The target is the Antitoxin SocA-like Panacea domain-containing protein.

Target sequence: MNMENLADHIISVAQNNHTSISNLQLQKVMYFVLKEAIKEELFTKEELKDIYSEPFLVWAYGPVVESQYNRFKGFGSSPIIGTFKKNVNLDVLNSLILKYLEMNIFDLVNQSHEVVFWKQNKNEINGFRSNIQYKLGDL

Starting nanobody, numbered sequentially: QLQLVESGGGLVQAGGSLRLSCTASGSISLPGWFRQGPGKEREFVAVIAWSGGNTYYVDSVKGRFTISRDNAKNTLYLQMNSLKSEDTAVYYCAAIDRGDRVRRYWGKGTRVTVSS

Here is the predicted structure of the unmutated complex.
């Protein structure tokens, strides 16, 4: 399992639920679902280490996994279209994914800005981006 | 080494019910049920989170299966109602060792067969 598998799984769950998902929404759902999965201890330390193959970065609209942002930047603010594979080992996350998909995207951005790590590092943002990495403990 | 022993599997007709049990030899967290159907990968079925007792289910079993635990008996349960032929699988109990949270331990499995 890796962060790309998590992204694909989230998109697939959204599409199967007949819910559209944008690139910004994907980034926020990835963040909050993983944050809550850690809090709820849904994965072992080894499983979390595998999933977190690429860190979130501190960006202006909150945490972003850069490779996954770049995959979908061509859609802009439009829904992501395509075929994406679910991962059976991530199915434990499905109810959390649906919960965050139903939340207002601006509320999710604002909530991500209230996280201590983002506040501590927001001054390193140049334009809309930084290279400041969240560790698993920073989420 | 943590040991998990499943019981309660068997043959049942579609629409019927079955209750699985899993007894652990030591302290566990995140106990759950997984299953492997014929020709399929092992899939998550249900788990109880360590904190707060929140439950999580795979979509295909929501409303039909109920996971529960009895901490005094160190036992995990899966109540399976309205069984369908696609529920036919070997069901595995799994849990994390409470002390280290490094790896998931697995039982040997119990077979459930749902006939039409």
């Amino acid at each position: 399992m890796n962060m790309e598998n998590l992204a694909d799984h989230i998109i697939s769950v959204a599409q199967n639920n007949h819910t559209s998902i944008s690139n910004l929404q994907l980034q926020k759902v990835m963040y909050f679902v993983l944050k809550e999965a850690i809090k709820e201890e849904l994965f072992t330390k080894e499983e979390l280490k595998d999933i977190y193959s690429e860190p979130f970065l501190v960006w202006a609209y909150g945490p972003v996994v850069e490779s996954q942002y770049n995959r979908f930047k061509g859609f802009g603010s439009s829904p992501i279209i395509g075929t994406f594979k679910k991962n059976v080992n991530l199915d434990v996350l499905n109810s959390l994914i649906l919960k965050y998909l139903e939340m207002n995207i601006f509320d999710l951005v604002n909530q991500s800005h209230e996280v201590v790590f983002w506040k501590q590092n927001k001054n390193e943002i140049n334009g809309f981006r930084s290279n400041i990495q969240y560790k698993l403990g920073d989420l | 080494q943590l040991q998990l022993v499943e019981s309660g599997g068997g043959l049942v007709q579609a629409g019927g019910s079955l209750r699985l049990s899993c007894t652990a030899s030591g302290s566990i967290s995140l106990p759950g049920w997984f299953r492997q159907g014929p020709g399929k990968e092992r899939e998550f079925v249900a788990v109880i989170a360590w904190s707060g007792g929140n439950t999580y289910y795979v979509d295909s079993v929501k409303g039909r299966f109920t996971i529960s635990r009895d901490n005094a008996k160190n036992t995990l349960y899966l109540q399976m109602n309205s069984l369908k032929s696609e529920d036919t699988a070997v069901y595995y109990c799994a849990a994390i060792d409470r002390g280290d949270r490094v790896r998931r331990y697995w039982g040997k499995g119990t077979r459930v067969t749902v006939s039409s």

Every structure and binding outcome here is a computational prediction, not a measurement.

Problem 1. The starting binder has no reliable pose, so its contacts are unknown. Should I expect L30->M, in CDR1, to boost binding?

Solution. No, expect little change. M30 rests against target E41 and L42, but swapping similar hydrophobic side chains apparently adds little. The starting design remains the incumbent, the best so far, on which each step builds.

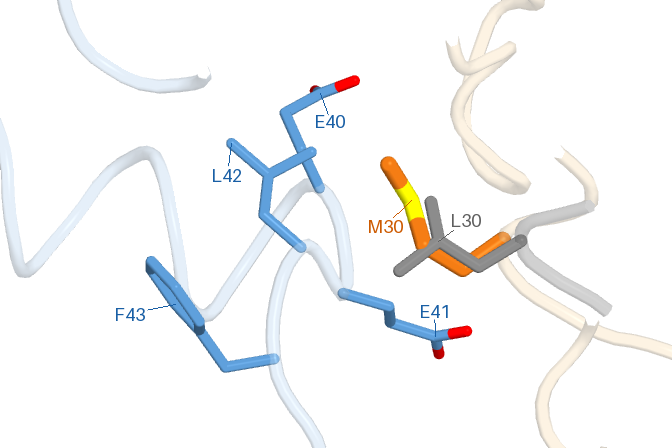
L30->M, with the old side chain gray, the new one orange, and target E40, E41, L42 and F43 blue. The close-ups each come from a single predicted structure, whose polar contacts are dashed; the description keeps to bonds found in a majority of the models.

Problem 2. Which way does predicted affinity move with W50->H and S51->R in CDR2, plus V102->K in CDR3?

Solution. It stays about level, and the incumbent stands. H50 and R51 both contact target E41, R51 with a salt bridge, while K102 grazes target T44 and E46. These contacts do not explain the tie.

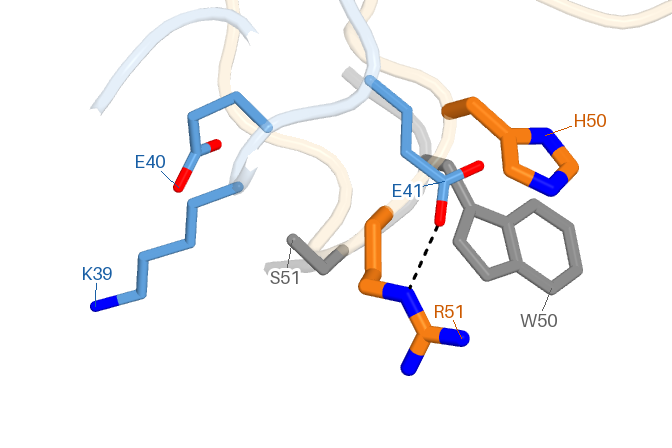
S51->R and W50->H beside target K39, E40 and E41.

Problem 3. Are the CDR3 mutations I96->H, R101->Y and V102->N likely to make the binder stickier?

Solution. No, likely less sticky. The pose remains uncertain, so no contact explains the decline.

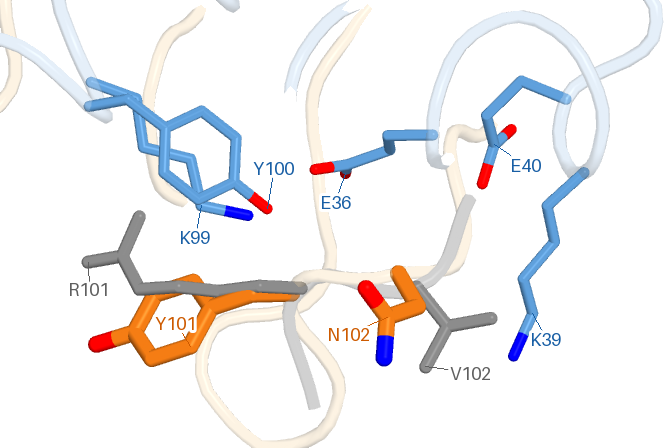
R101->Y and V102->N near target E36, K39, E40, K99 and Y100, with the old binder overlaid on the new pose.

Problem 4. Should I expect S51->Y, R101->W and V102->E to boost binding?

Solution. No, expect a decline. Two aromatics and an acid yield no dependable pose, and their effects cannot be separated.

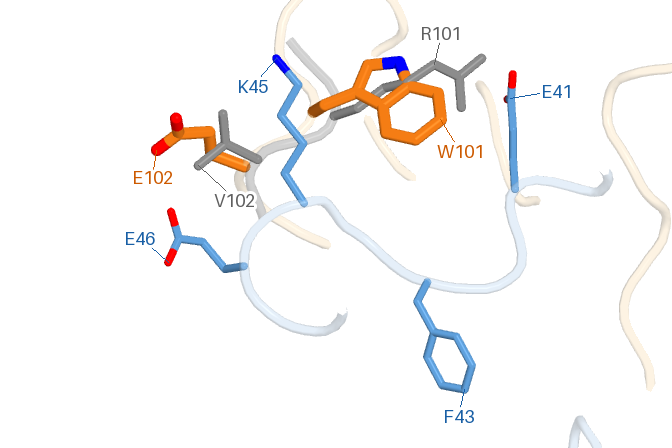
R101->W and V102->E with target E41, F43, K45 and E46.

Problem 5. Where does predicted affinity go with N54->I in CDR2, plus R103->F and R104->G in CDR3?

Solution. Downward. Placement is still unresolved, though losing two positive charges may matter.

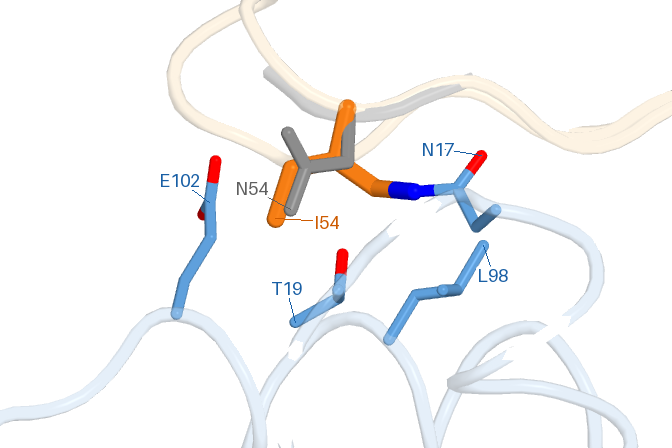
N54->I near target N17, T19, L98 and E102, with the old binder overlaid on the new pose.

Problem 6. Are W50->Y, Y56->T just past CDR2, and D100->N in CDR3 likely to make the binder stickier?

Solution. No, likely less sticky. Without a trustworthy pose, the cause is unclear.

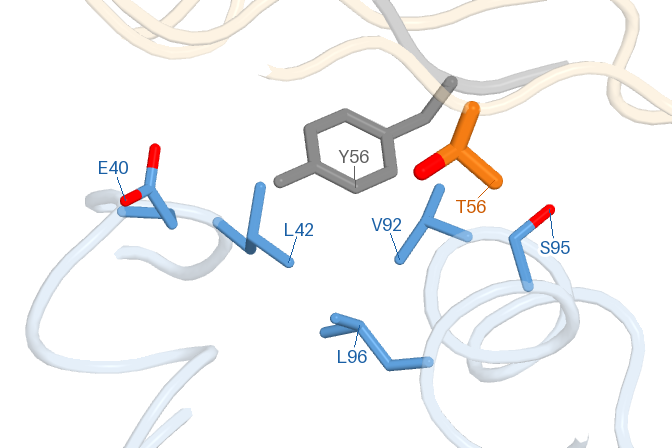
Y56->T with target E40, L42, V92, S95 and L96.

Problem 7. Should I expect S51->R alone to boost the starting design's binding?

Solution. Yes, a boost is likely, and this becomes the incumbent. R51 only brushes target E40 and E41, but attraction to these acids may help settle the binder. Its companion mutations in step 2 apparently offset the benefit.

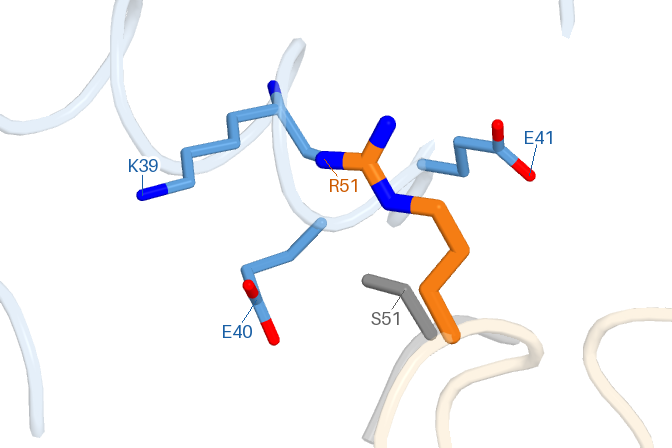
S51->R beside target K39, E40 and E41.

Problem 8. Binder R51 lies by target E40 and E41. R101 forms a salt bridge with target E41 and hydrogen bonds to the F43 and K45 backbones. R104 bonds to the target's L42 backbone and pairs with its E47. Which way does predicted affinity move with R51->D, R101->Y and R104->L?

Solution. Sharply downward, and the pose becomes unreliable. Removing three arginines and adding an acid probably suits this acidic surface poorly.

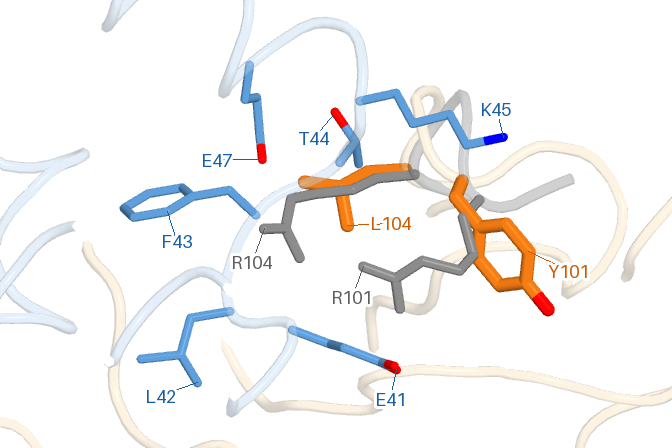
R101->Y and R104->L near target E41, L42, K45 and E47, with the variant overlaid on the earlier pose.

Problem 9. Is R101->G alone, deleting the side chain that reaches target E41 and F43, likely to make the binder stickier?

Solution. No, likely less sticky. No clear pose survives, perhaps because glycine leaves CDR3 too flexible.

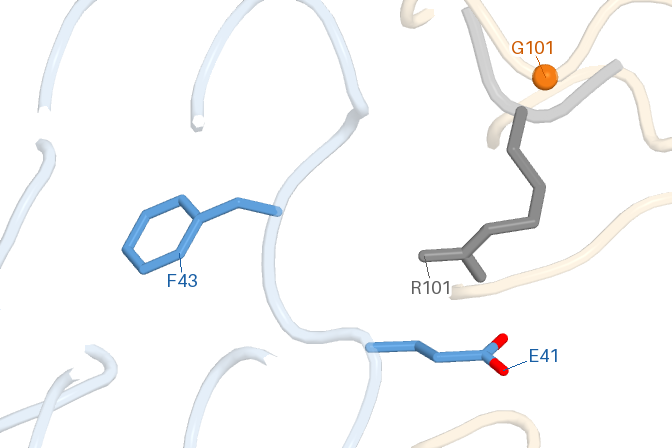
R101->G with target E41 and F43.

Problem 10. Should I expect R101->H, replacing that same arginine with a ring, to boost binding?

Solution. No, expect little change, so R101 stays. H101 keeps only the backbone bond with target K45. Binder Y56 gains contact with target V92, while V102 loses its bond to target T44. The salt bridge seems dispensable when the backbone pairing holds.

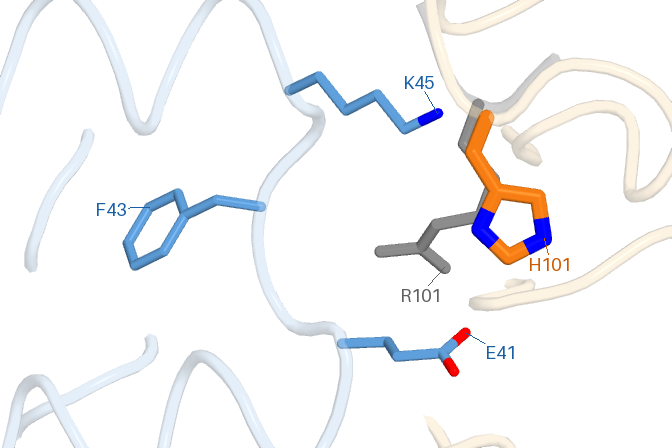
R101->H with target E41, F43 and K45.

Problem 11. Binder L30 rests against target E41 and L42. Where does predicted affinity go with L30->H?

Solution. Downward, leaving no convincing pose. A rigid polar ring may fit this spot poorly.

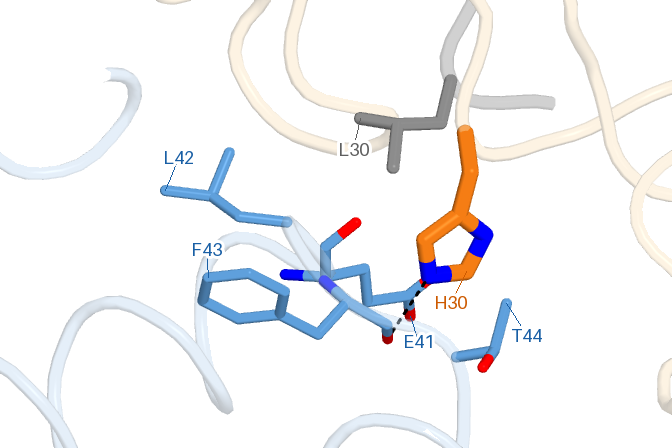
L30->H with target E41, L42, F43 and T44.

Problem 12. Binder N54 hydrogen-bonds to target E40. Is N54->R likely to make the binder stickier?

Solution. No, likely about the same, and N54 stays. R54 forms a salt bridge with target E36 instead, apparently an even trade.

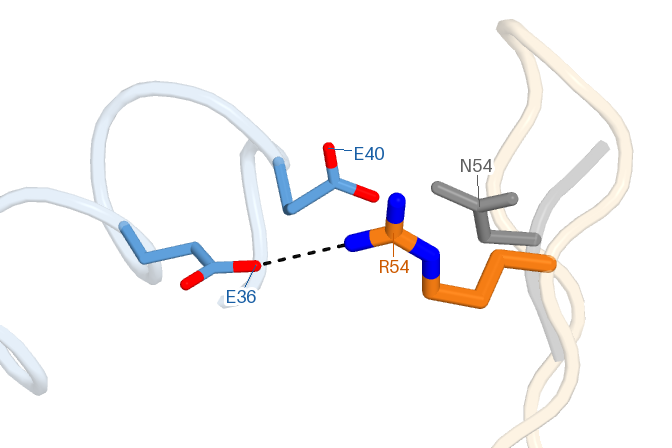
N54->R with target E36 and E40.

Problem 13. The backbone of binder V102 hydrogen-bonds to target T44. Should I expect V102->E to boost binding?

Solution. Yes, a boost is likely, and E102 joins the incumbent. It only skims target T44, K45 and E46, so the contacts leave the gain unexplained. The same mutation was in the losing trio of step 4, a warning against judging one change by its group.

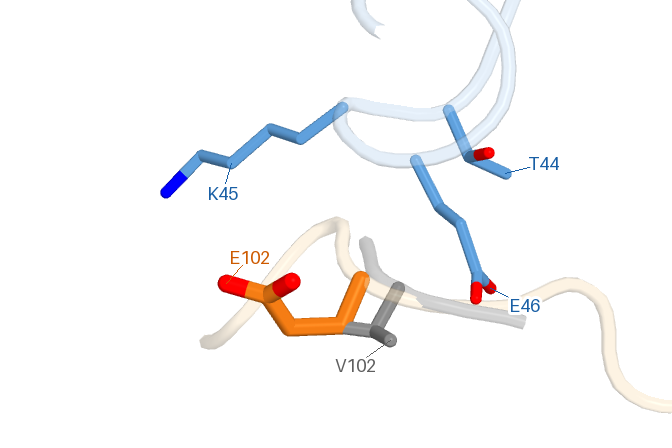
V102->E with target T44, K45 and E46.

Problem 14. Binder S29 hydrogen-bonds to target E41, L30 lies against target E41 and L42, and G52 has no lasting contact. Which way does predicted affinity move with S29->V, L30->S and G52->S?

Solution. Strongly upward, and all three carry forward. V29 leans on target E41, S30 lightly touches E41 and L42, and S52 hydrogen-bonds to target E40. Binder A49 and Y56 now meet target E40, and I96 meets target F43, though D100 loses a backbone bond to target K45. A smaller residue at 30 and a new hydroxyl at 52 may seat the loops better, but no mutation is tested alone.

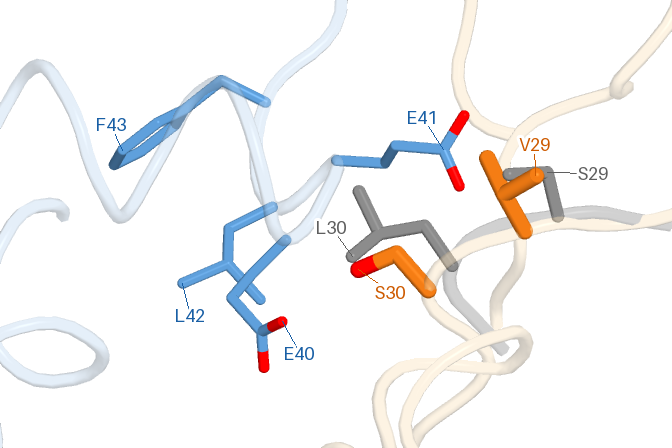
L30->S and S29->V with target E40, E41, L42 and F43.

Problem 15. Binder P31 and W50 make no consistent contact, while R101 pairs with target E41 and meets K45 through packing and a backbone bond. Are P31->Q, W50->V and R101->K likely to make the binder stickier?

Solution. Yes, likely stickier, giving a new incumbent. K101 preserves those contacts, and Q31 and V50 still lack steady partners. Binder R51 gains a salt bridge to target E40, despite nearing the positive K39, and E102 pairs backbones with target E46. The benefit may be indirect, through loop positioning.

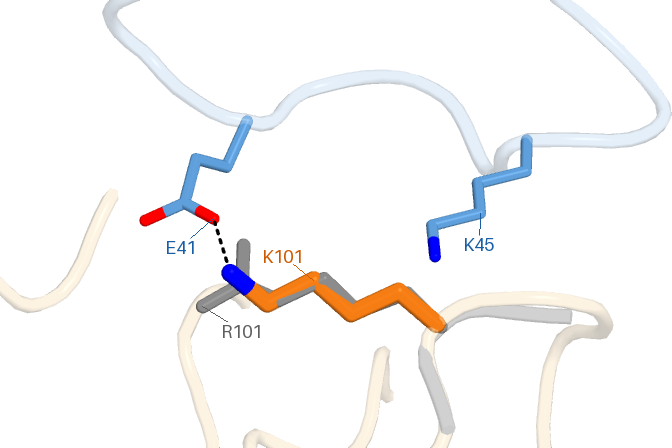
R101->K with target E41 and K45.

Problem 16. Binder R104 bonds to the target's L42 backbone, lies on its T44 and pairs with its E47. Should I expect R104->H to boost binding?

Solution. No, expect a steep decline. The binder shifts, placing H104 against target Y61 and F106, and R51 loses its bridge to target E40. Histidine probably lacks the reach and charge to anchor the earlier pose.

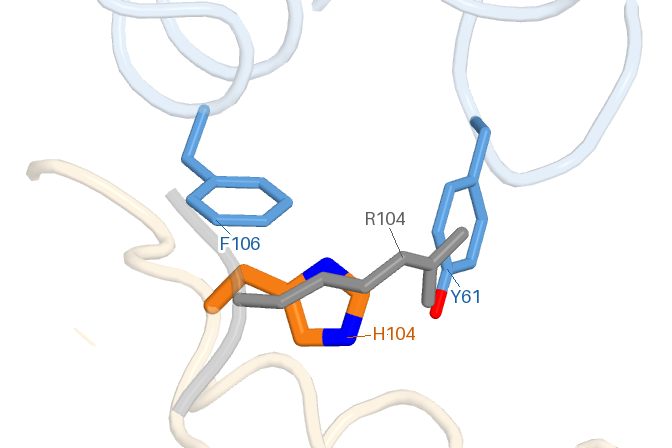
R104->H with target Y61 and F106, the old binder overlaid on the new pose.

Problem 17. Binder N54 touches and hydrogen-bonds to target E40. Where does predicted affinity go with N54->K?

Solution. Downward. K54 still touches target E40 and forms salt bridges with it and E36, but binder Y56 loses its hydrogen bond to E40. The added charge pairs may not repay the disturbed hydrogen bonds.

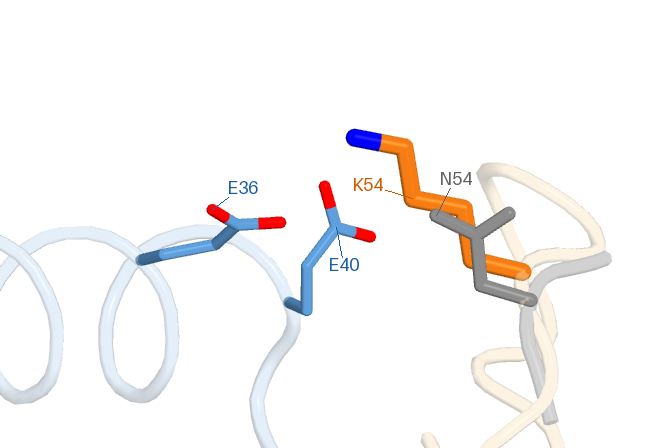
N54->K with target E36 and E40.

The best design comes from step 15 and carries S29->V, L30->S, P31->Q, W50->V, S51->R, G52->S, R101->K and V102->E. It is predicted to bind far better than the start, with a confidently modelled interface.

Final sequence: QLQLVESGGGLVQAGGSLRLSCTASGSIVSQGWFRQGPGKEREFVAVIAVRSGNTYYVDSVKGRFTISRDNAKNTLYLQMNSLKSEDTAVYYCAAIDRGDKERRYWGKGTRVTVSS

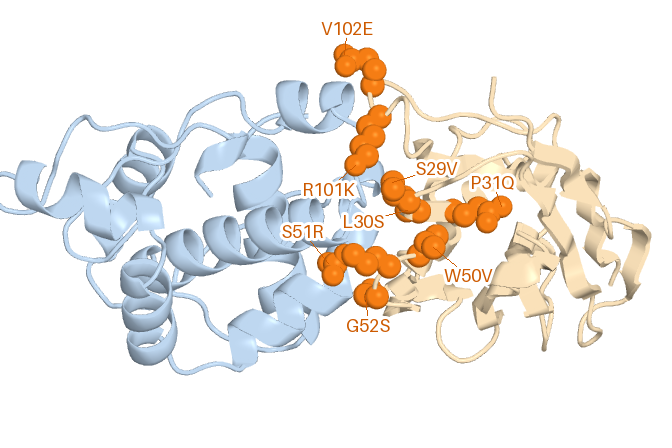
The final complex, with the target pale blue, the binder pale orange and the mutated side chains as orange spheres.

The predictions favor a binder that grips the target's acidic stretch from E40 to E47 with well-placed positive charges: arginine at 51 for target E40 and, especially, arginine at 104 for target E47 and the L42 backbone. Lysine or arginine at 101 pairs with target E41, though histidine is tolerated. Glutamate is preferred to valine at 102, where the binder's backbone bonds to target T44 and E46.

They also favor neutral hydrogen-bond donors, binder S52, N54 and Y56, around target E40, and compact V29 and S30 by target E41. Binder I96 covers target F43 and T44, while binder F44, Y56, V58 and D59 meet the target helix spanning D91 to L96.

The predictions argue against histidine at binder positions 30 or 104, glycine at 101 and stripping the interface of its arginines. Extra positive charge at 54 brings no predicted gain, even when it forms new salt bridges.